Designing a minibinder against cytochrome c-554

The target is cytochrome c-554 from Litoreibacter: MKLTRVLATAGLAAGLISTMAFADGHNLPAEVKARNGLMANYSLYLGILGDMAKGEREYNEDLALTAAKNLAAFAATDQSLLWPEGTDTMSIDGTRALPKIWEDRADFDAKADDLDKAASAMAQVTDIDLEAIQVSMKDLGGACSACHKPYREPE

The starting design is a 68-residue minibinder: MEYFIFHPKSPKELLEIYEKALEENPELAEKIAKNFEDMEGYFYGIYDDPDEAEKEYEEMKKKFLELQ

Predicted structure:
Amino acid sequence: MKLTRVLATAGLAAGLISTMAFADGHNLPAEVKARNGLMANYSLYLGILGDMAKGEREYNEDLALTAAKNLAAFAATDQSLLWPEGTDTMSIDGTRALPKIWEDRADFDAKADDLDKAASAMAQVTDIDLEAIQVSMKDLGGACSACHKPYREPE
Amino acid sequence: MEYFIFHPKSPKELLEIYEKALEENPELAEKIAKNFEDMEGYFYGIYDDPDEAEKEYEEMKKKFLELQ
């Protein structure tokens, strides 16, 4: 009951571990699911605000306040747990996160902070009217663009 | 004129409004020209496809600068 079992187990375990991981080929790491969900929330609330800004949704103060508040709450998320190495487009399916994120991590974090600042500023507007939404969209959209251009895989 | 930013749905629409204003409403044309270069973030935020927004904005910005 010795080295022979260990060697065979080690070889099979390495192969079996890899095979078992591949058997769940549609499952995403929890961190990838979580950040995809974070981006989905950004898209929902920014979309509500953007539709009002371009006149495709009737302005509604309560809806605007709710969207701004929720966007700010999600943008304030401490993302330190959401971006583990090995979850980029070259390593897994189901993400648009480019490897460049981990090459320039400090810059990536600064751009996420810019979104947090823009969303926080909007949520602090006392009377969020249509003009305030339109002005805020400049900074919100700019923060999205500044991060997506270097760090998100294009279509 | 309005006391808030116009409700353009695209950079192309903003440029069309600007071109018309150059002949018909110089005060409006001046207001649009003052704000045109600050509108990239706005369009990026309101487009369903941000890559399309950037491409269209840069194309219209080039045409806008030719009118200056």
């Amino acid at each position: 009951m010795k080295l022979t079992r260990v060697l065979a187990t080690a070889g099979l375990a390495a192969g079996l571990i890899s095979t078992m991981a591949f058997a769940d080929g549609h499952n995403l790491p929890a961190e990838v699911k979580a950040r995809n969900g974070l981006m989905a929330n950004y898209s929902l609330y920014l979309g509500i605000l953007g539709d009002m800004a371009k006149g495709e949704r009737e302005y509604n103060e309560d809806l605007a306040l709710t969207a701004a508040k929720n966007l700010a709450a999600f943008a304030a998320t401490d993302q330190s747990l959401l971006w583990p190495e090995g979850t980029d487009t070259m390593s897994i399916d189901g993400t648009r996160a480019l490897p460049k994120i981990w090459e320039d991590r400090a810059d990536f974090d600064a751009k996420a902070d810019d979104l947090d600042k823009a969303a926080s500023a909007m949520a602090q507007v006392t009377d969020i009217d249509l003009e305030a939404i339109q002005v805020s969209m400049k900074d919100l959209g700019g923060a999205c663009s500044a991060c997506h251009k270097p760090y998100r895989e294009p279509e | 004129m309005e006391y808030f930013i116009f409700h353009p749905k695209s950079p192309k629409e903003l440029l069309e409004i600007y071109e018309k204003a150059l002949e018909e409403n110089p005060e409006l044309a001046e207001k649009i020209a003052k704000n045109f270069e600050d509108m990239e973030g706005y369009f990026y935020g309101i487009y369903d496809d941000p890559d399309e927004a950037e491409k269209e904005y840069e194309e219209m910005k080039k045409k806008f600068l030719e009118l200056q």

The site is largely helical, bringing the target's Gly50 and Lys54 together with its stretch from Gln134 to Lys149. The starting binder meets it mainly through helix 2, with further contacts from a loop and helix 3. Every structure and outcome here is computed, and none has been confirmed by experiment. Each round alters the working design, meaning the best so far, and is compared with it.

1. Problem: What does G41Y, in the binder's helix 2, do? Solution: Predicted affinity falls. Gly41 only grazes the target's Met137, Lys138, Gly141 and Gly142, and with tyrosine there the binder cannot be placed reliably. A ring probably needs more room than this spot offers, and glycine stays.

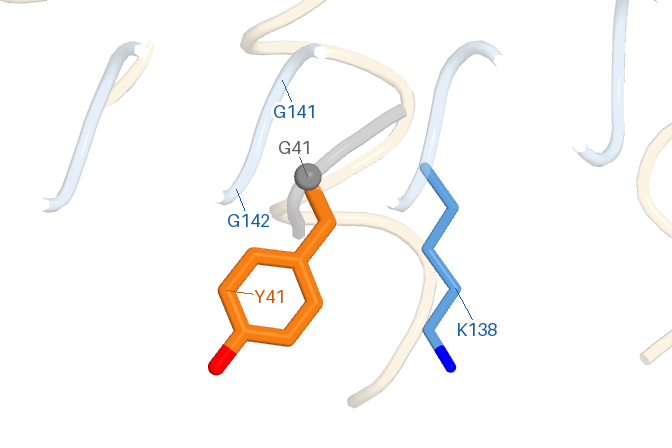
G41Y is shown near target Lys138, Gly141 and Gly142, with the old residue gray, the new one orange and the target's residues blue. In every panel, a dashed line is a polar contact in that particular model; the text counts only contacts that most of the models share.

2. Problem: How does helix 2 respond to Y42D with I46D? Solution: The pair lowers predicted affinity and leaves the binding position uncertain. Both original side chains rest on target Met137, while Ile46 also contacts target Gly50 and Lys54, making a backbone hydrogen bond to the lysine. Short, charged aspartates would be poor cover for a greasy methionine, though neither substitution can be blamed alone.

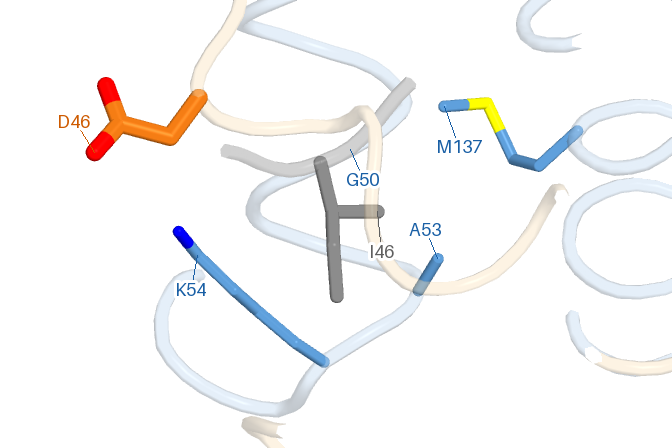
I46D is overlaid on the earlier design's pose beside target Gly50, Ala53, Lys54 and Met137.

3. Problem: What if Y42F and Y44F remove two hydroxyl groups from helix 2? Solution: Predicted affinity drops. In the working design, Tyr42 lies against target Met137, and Tyr44 against target Gly141, Cys144 and Ser145. Phenylalanine preserves both rings, yet no dependable complex emerges. At least one hydroxyl may matter, although these contacts do not show why.

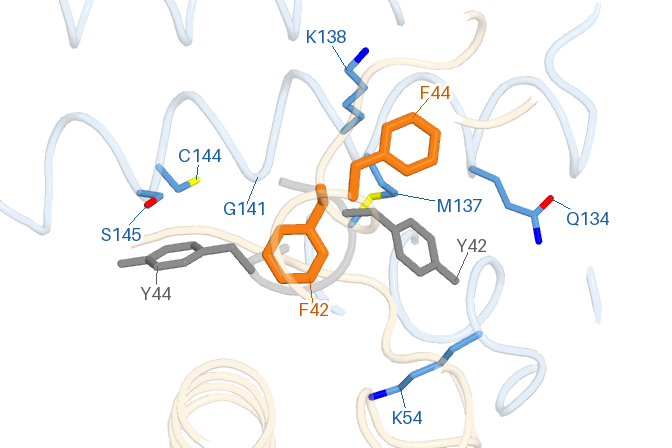
Y42F and Y44F are superimposed on the earlier pose near target Met137, Gly141, Cys144 and Ser145.

4. Problem: What comes of pairing H7V, in a loop, with Y42S in helix 2? Solution: The result is a fall in predicted affinity, so the starting design remains in place. Valine cannot reproduce the hydrogen bond from His7 to target Gln134, and serine offers target Met137 much less surface than Tyr42 does. Either loss could contribute, but the variant's placement is too uncertain to tell.

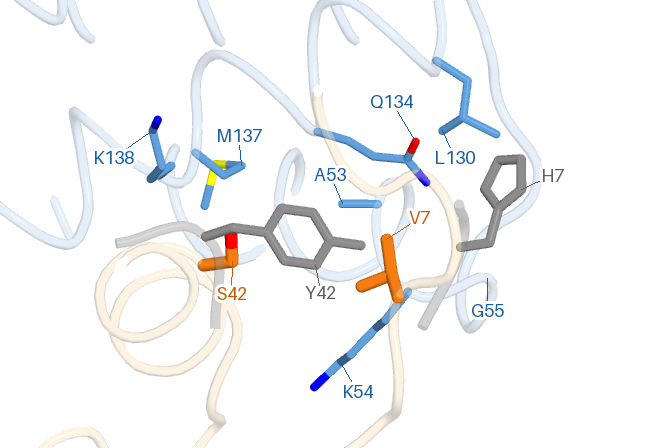
H7V and Y42S appear with target residues including Lys54, Gln134 and Met137.

5. Problem: How do the loop substitution H7Y and the helix 2 substitution M39L fare together? Solution: Predicted affinity rises, and both enter the working design. Tyr7 trades histidine's hydrogen bond for packing against target Gln134 and Val135, while position 39 has no lasting target contact before or after. Elsewhere, binder Lys9 reaches target Lys54 and binder Pro50 reaches target His148. The binder's Asp38 and Glu54 lose their contacts, and its Asp49 no longer sits by the like-charged target Glu155. The broader ring is a plausible cause, but an indirect effect of Leu39 cannot be excluded.

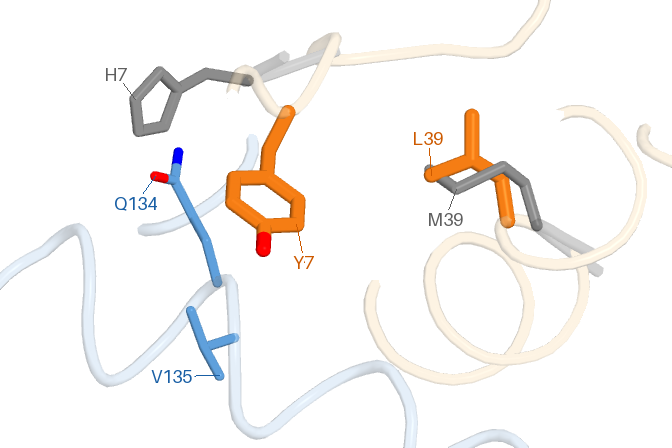
H7Y and M39L are shown with target Gln134 and Val135, the old binder laid onto the new pose.

6. Problem: What happens with P50Y, at the start of the binder's helix 3? Solution: Predicted affinity falls, and proline is retained. Tyrosine keeps proline's contacts with target His148 and Arg152 and adds Cys144, but binder Asp49 again lies near target Glu155. Repulsion between those acids may outweigh the added packing in this version of the binder.

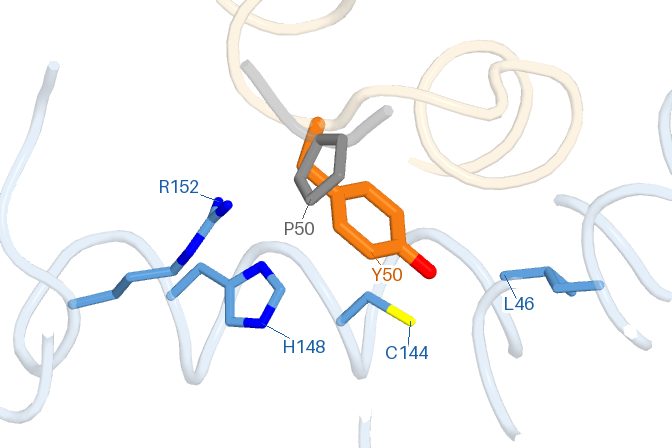
P50Y is drawn among target Leu46, Cys144, His148 and Arg152.

7. Problem: Where do E40K and G41M, neighbors in helix 2, take the design? Solution: Predicted affinity falls sharply, with no trustworthy binding geometry. Glu40 forms a salt bridge with target Lys149, so lysine would turn an attraction into a repulsion. Methionine also adds bulk at position 41, where tyrosine fared poorly. Both explanations are plausible, and this round cannot separate them.

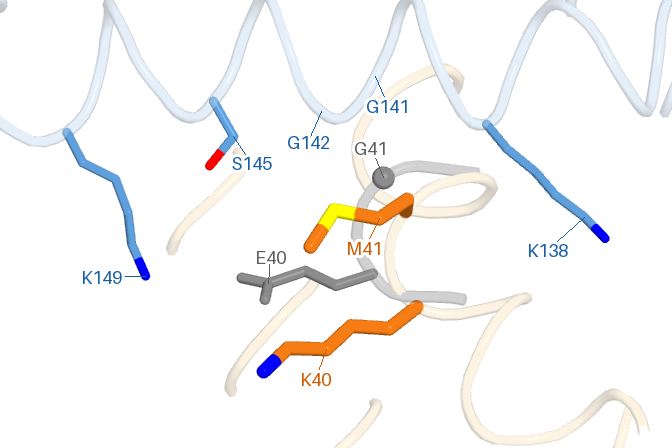
E40K and G41M are seen with target Lys138, Gly141, Gly142, Ser145 and Lys149.

8. Problem: What is the effect of I46V in helix 2 with D51E in helix 3? Solution: Together they lower predicted affinity. Val46 preserves isoleucine's contacts. The binder's Asp51 forms salt bridges with target Arg96 and Arg152, whereas Glu51 keeps only the Arg96 bridge and adds a hydrogen bond to the backbone of target Glu155. Binder Pro50 also loses its packing, and binder Asp49 approaches Glu155. The longer acid may fit the arginine pair less well, though a cost from valine remains possible.

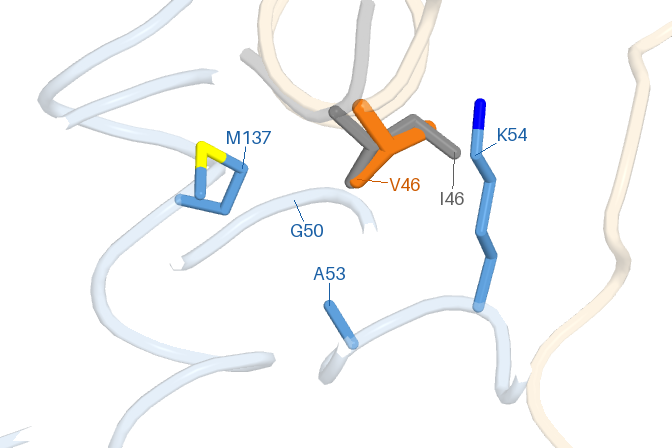
I46V is pictured beside target Gly50, Ala53, Lys54 and Met137.

9. Problem: How does E40I in helix 2 perform by itself? Solution: Predicted affinity goes down, so Glu40 stays. The salt bridge with target Lys149 disappears, and isoleucine finds no consistent contact to replace it. This suggests that the charge pair contributes to the interface.

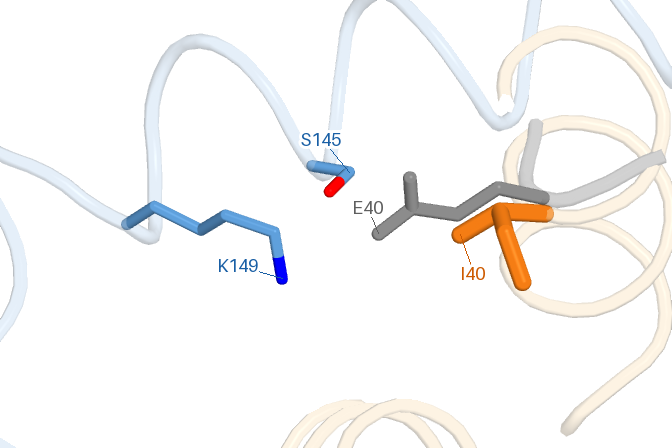
E40I is shown with target Ser145 and Lys149.

10. Problem: What does D48G do in the loop between binder helices 2 and 3? Solution: It raises predicted affinity and is carried forward. Asp48 makes a backbone hydrogen bond to target Ser43 but holds its negative charge near the target's own Asp51. Glycine keeps the bond and sheds the charge. Relief of that repulsion, perhaps helped by a more flexible loop, seems to outweigh a lost contact between binder Ile46 and target Gly50.

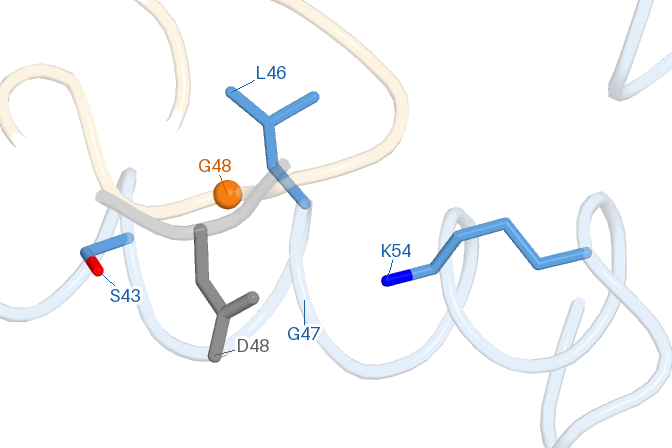
D48G appears alongside target Ser43, Leu46, Gly47 and Lys54.

11. Problem: What follows from reversing a charge in helix 3 with E52K? Solution: Predicted affinity is essentially unchanged, and the substitution is not adopted. Neither side chain engages the target consistently, which probably explains the tolerance. Binder Ile46 regains its contact with target Gly50 without evident benefit.

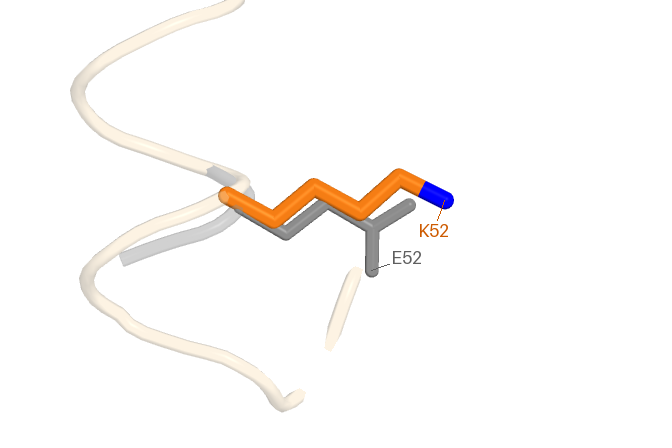
E52K is shown with no target residue near enough to draw.

12. Problem: How does the design take Y44H in helix 2 together with P50I in helix 3? Solution: There is a large fall in predicted affinity, and the complex is no longer modelled reliably. In the working design, Tyr44 covers target Gly141, Cys144, Ser145 and His148 and hydrogen bonds to that histidine, while Pro50 meets target His148 and Arg152. A smaller, more polar ring and a branched side chain may disrupt this shared patch, but their separate effects are unknown.

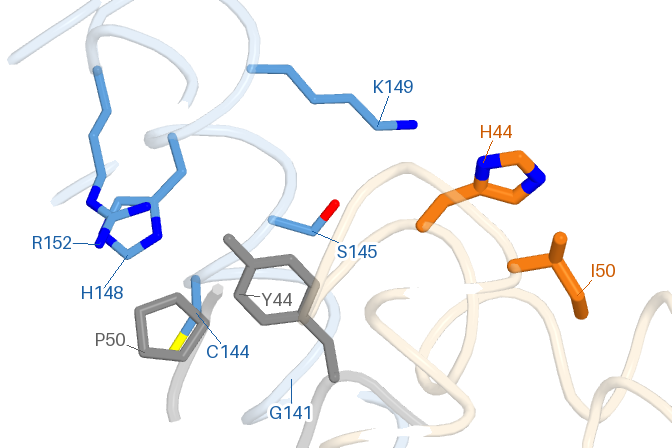
Y44H and P50I are laid onto the earlier pose near target Gly141, Cys144, His148 and Arg152.

13. Problem: What does P50Y in helix 3 do in the present working design? Solution: This time predicted affinity rises, and Tyr50 is kept. Its ring extends proline's contacts with target His148 and Arg152 to Cys144 and Ser145, although binder Tyr44 gives up its Cys144 contact and its hydrogen bond to His148. Only D48G distinguishes this variant from that of round 6, and now binder Asp49 does not move close to target Glu155. Gly48 may let the loop accommodate the ring without bringing those acids together.

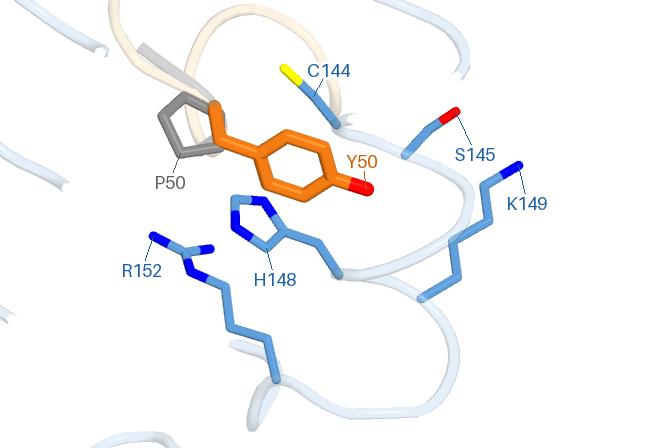
P50Y is displayed with target Cys144, Ser145, His148, Lys149 and Arg152.

14. Problem: What results from N25D, in a binder loop? Solution: Predicted affinity holds about level, and Asn25 remains. Neither residue has a persistent target contact, so the added charge is probably too remote to matter.

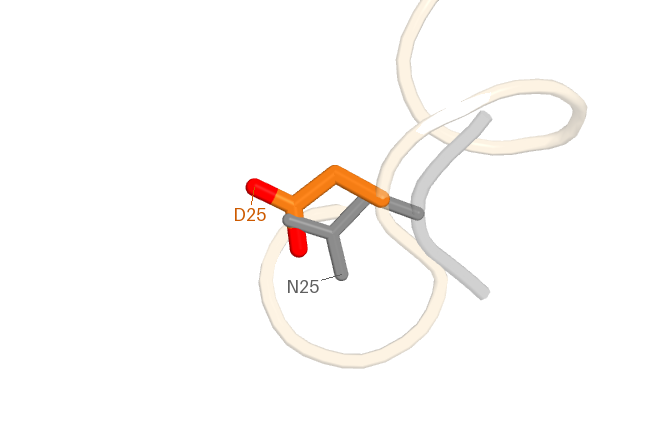
N25D is pictured with no target residue within drawing range.

15. Problem: How does an aromatic substitution in helix 2, E40Y, turn out? Solution: Predicted affinity falls steeply. Tyrosine lies against target Ser145 and Lys149 but cannot make glutamate's salt bridge. Binder Tyr50 loses target Ser145 and Arg152, and binder Lys9 loses target Lys54, although the binder's Asp38 and Tyr44 recover earlier contacts. The ring appears both to remove a useful charge pair and to disturb packing elsewhere.

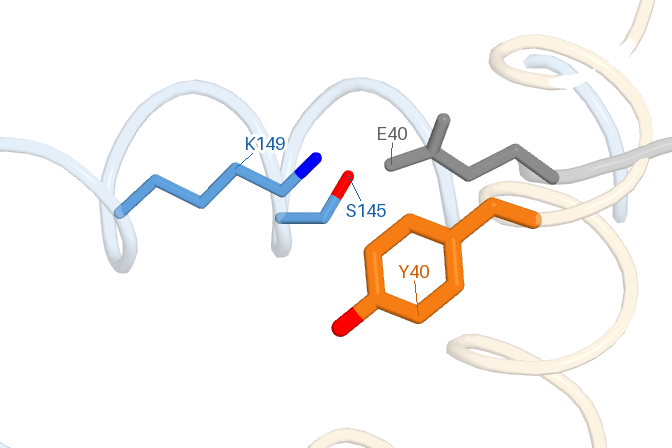
E40Y is drawn next to target Ser145 and Lys149.

16. Problem: What does Y50T do to helix 3's part in binding? Solution: It brings a large drop in predicted affinity. Threonine retains none of tyrosine's packing against target Cys144, Ser145, His148 and Arg152. The hydrogen bond from binder Gly48 to target Ser43 goes too, as does the salt bridge from binder Asp51 to Arg152. Binder Asp49 engages His148 and Arg152 instead, apparently without making up for the missing ring.

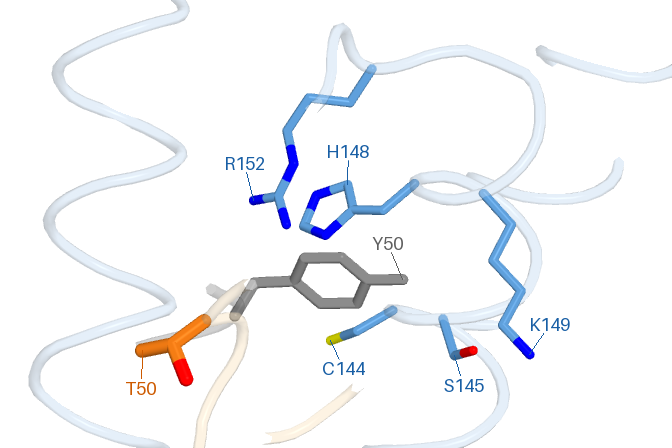
Y50T is shown among target Cys144, Ser145, His148, Lys149 and Arg152.

The best design overall comes from round 13 and carries H7Y, M39L, D48G and P50Y. Its predicted affinity is far above that of the start, and its interface is modelled with confidence.

Its sequence is: MEYFIFYPKSPKELLEIYEKALEENPELAEKIAKNFEDLEGYFYGIYGDYDEAEKEYEEMKKKFLELQ

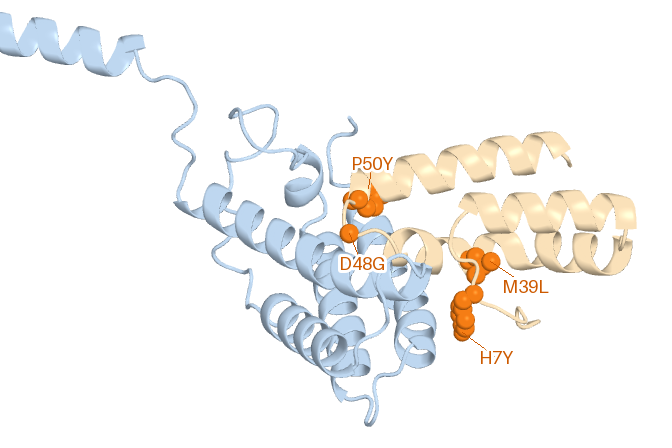
The final complex shows the target in pale blue and the binder in pale orange, with the changes H7Y, M39L, D48G and P50Y as orange spheres.

The predictions favor a binder that lays broad side chains across the target's helices. Binder Tyr42 and Ile46 cover target Met137, Tyr44 lies over target Gly141 and Ser145, and Tyr50 spans target Cys144, Ser145, His148 and Arg152. Binder Tyr7 adds packing at target Gln134. The evidence for positions 7, 42, 44 and 46 comes only from paired substitutions, whereas Tyr50 is tested alone and helps only once Gly48 is present.

They also favor acids that face the target's basic residues: binder Glu40 opposite Lys149 and, less certainly, binder Asp51 opposite Arg96 and Arg152. Glycine is preferred at binder positions 41 and 48. The things to avoid are bulk at 41, an acid at 48 beside the target's Asp51, loss of the negative charge at 40, and small polar replacements for the side chains that do the packing.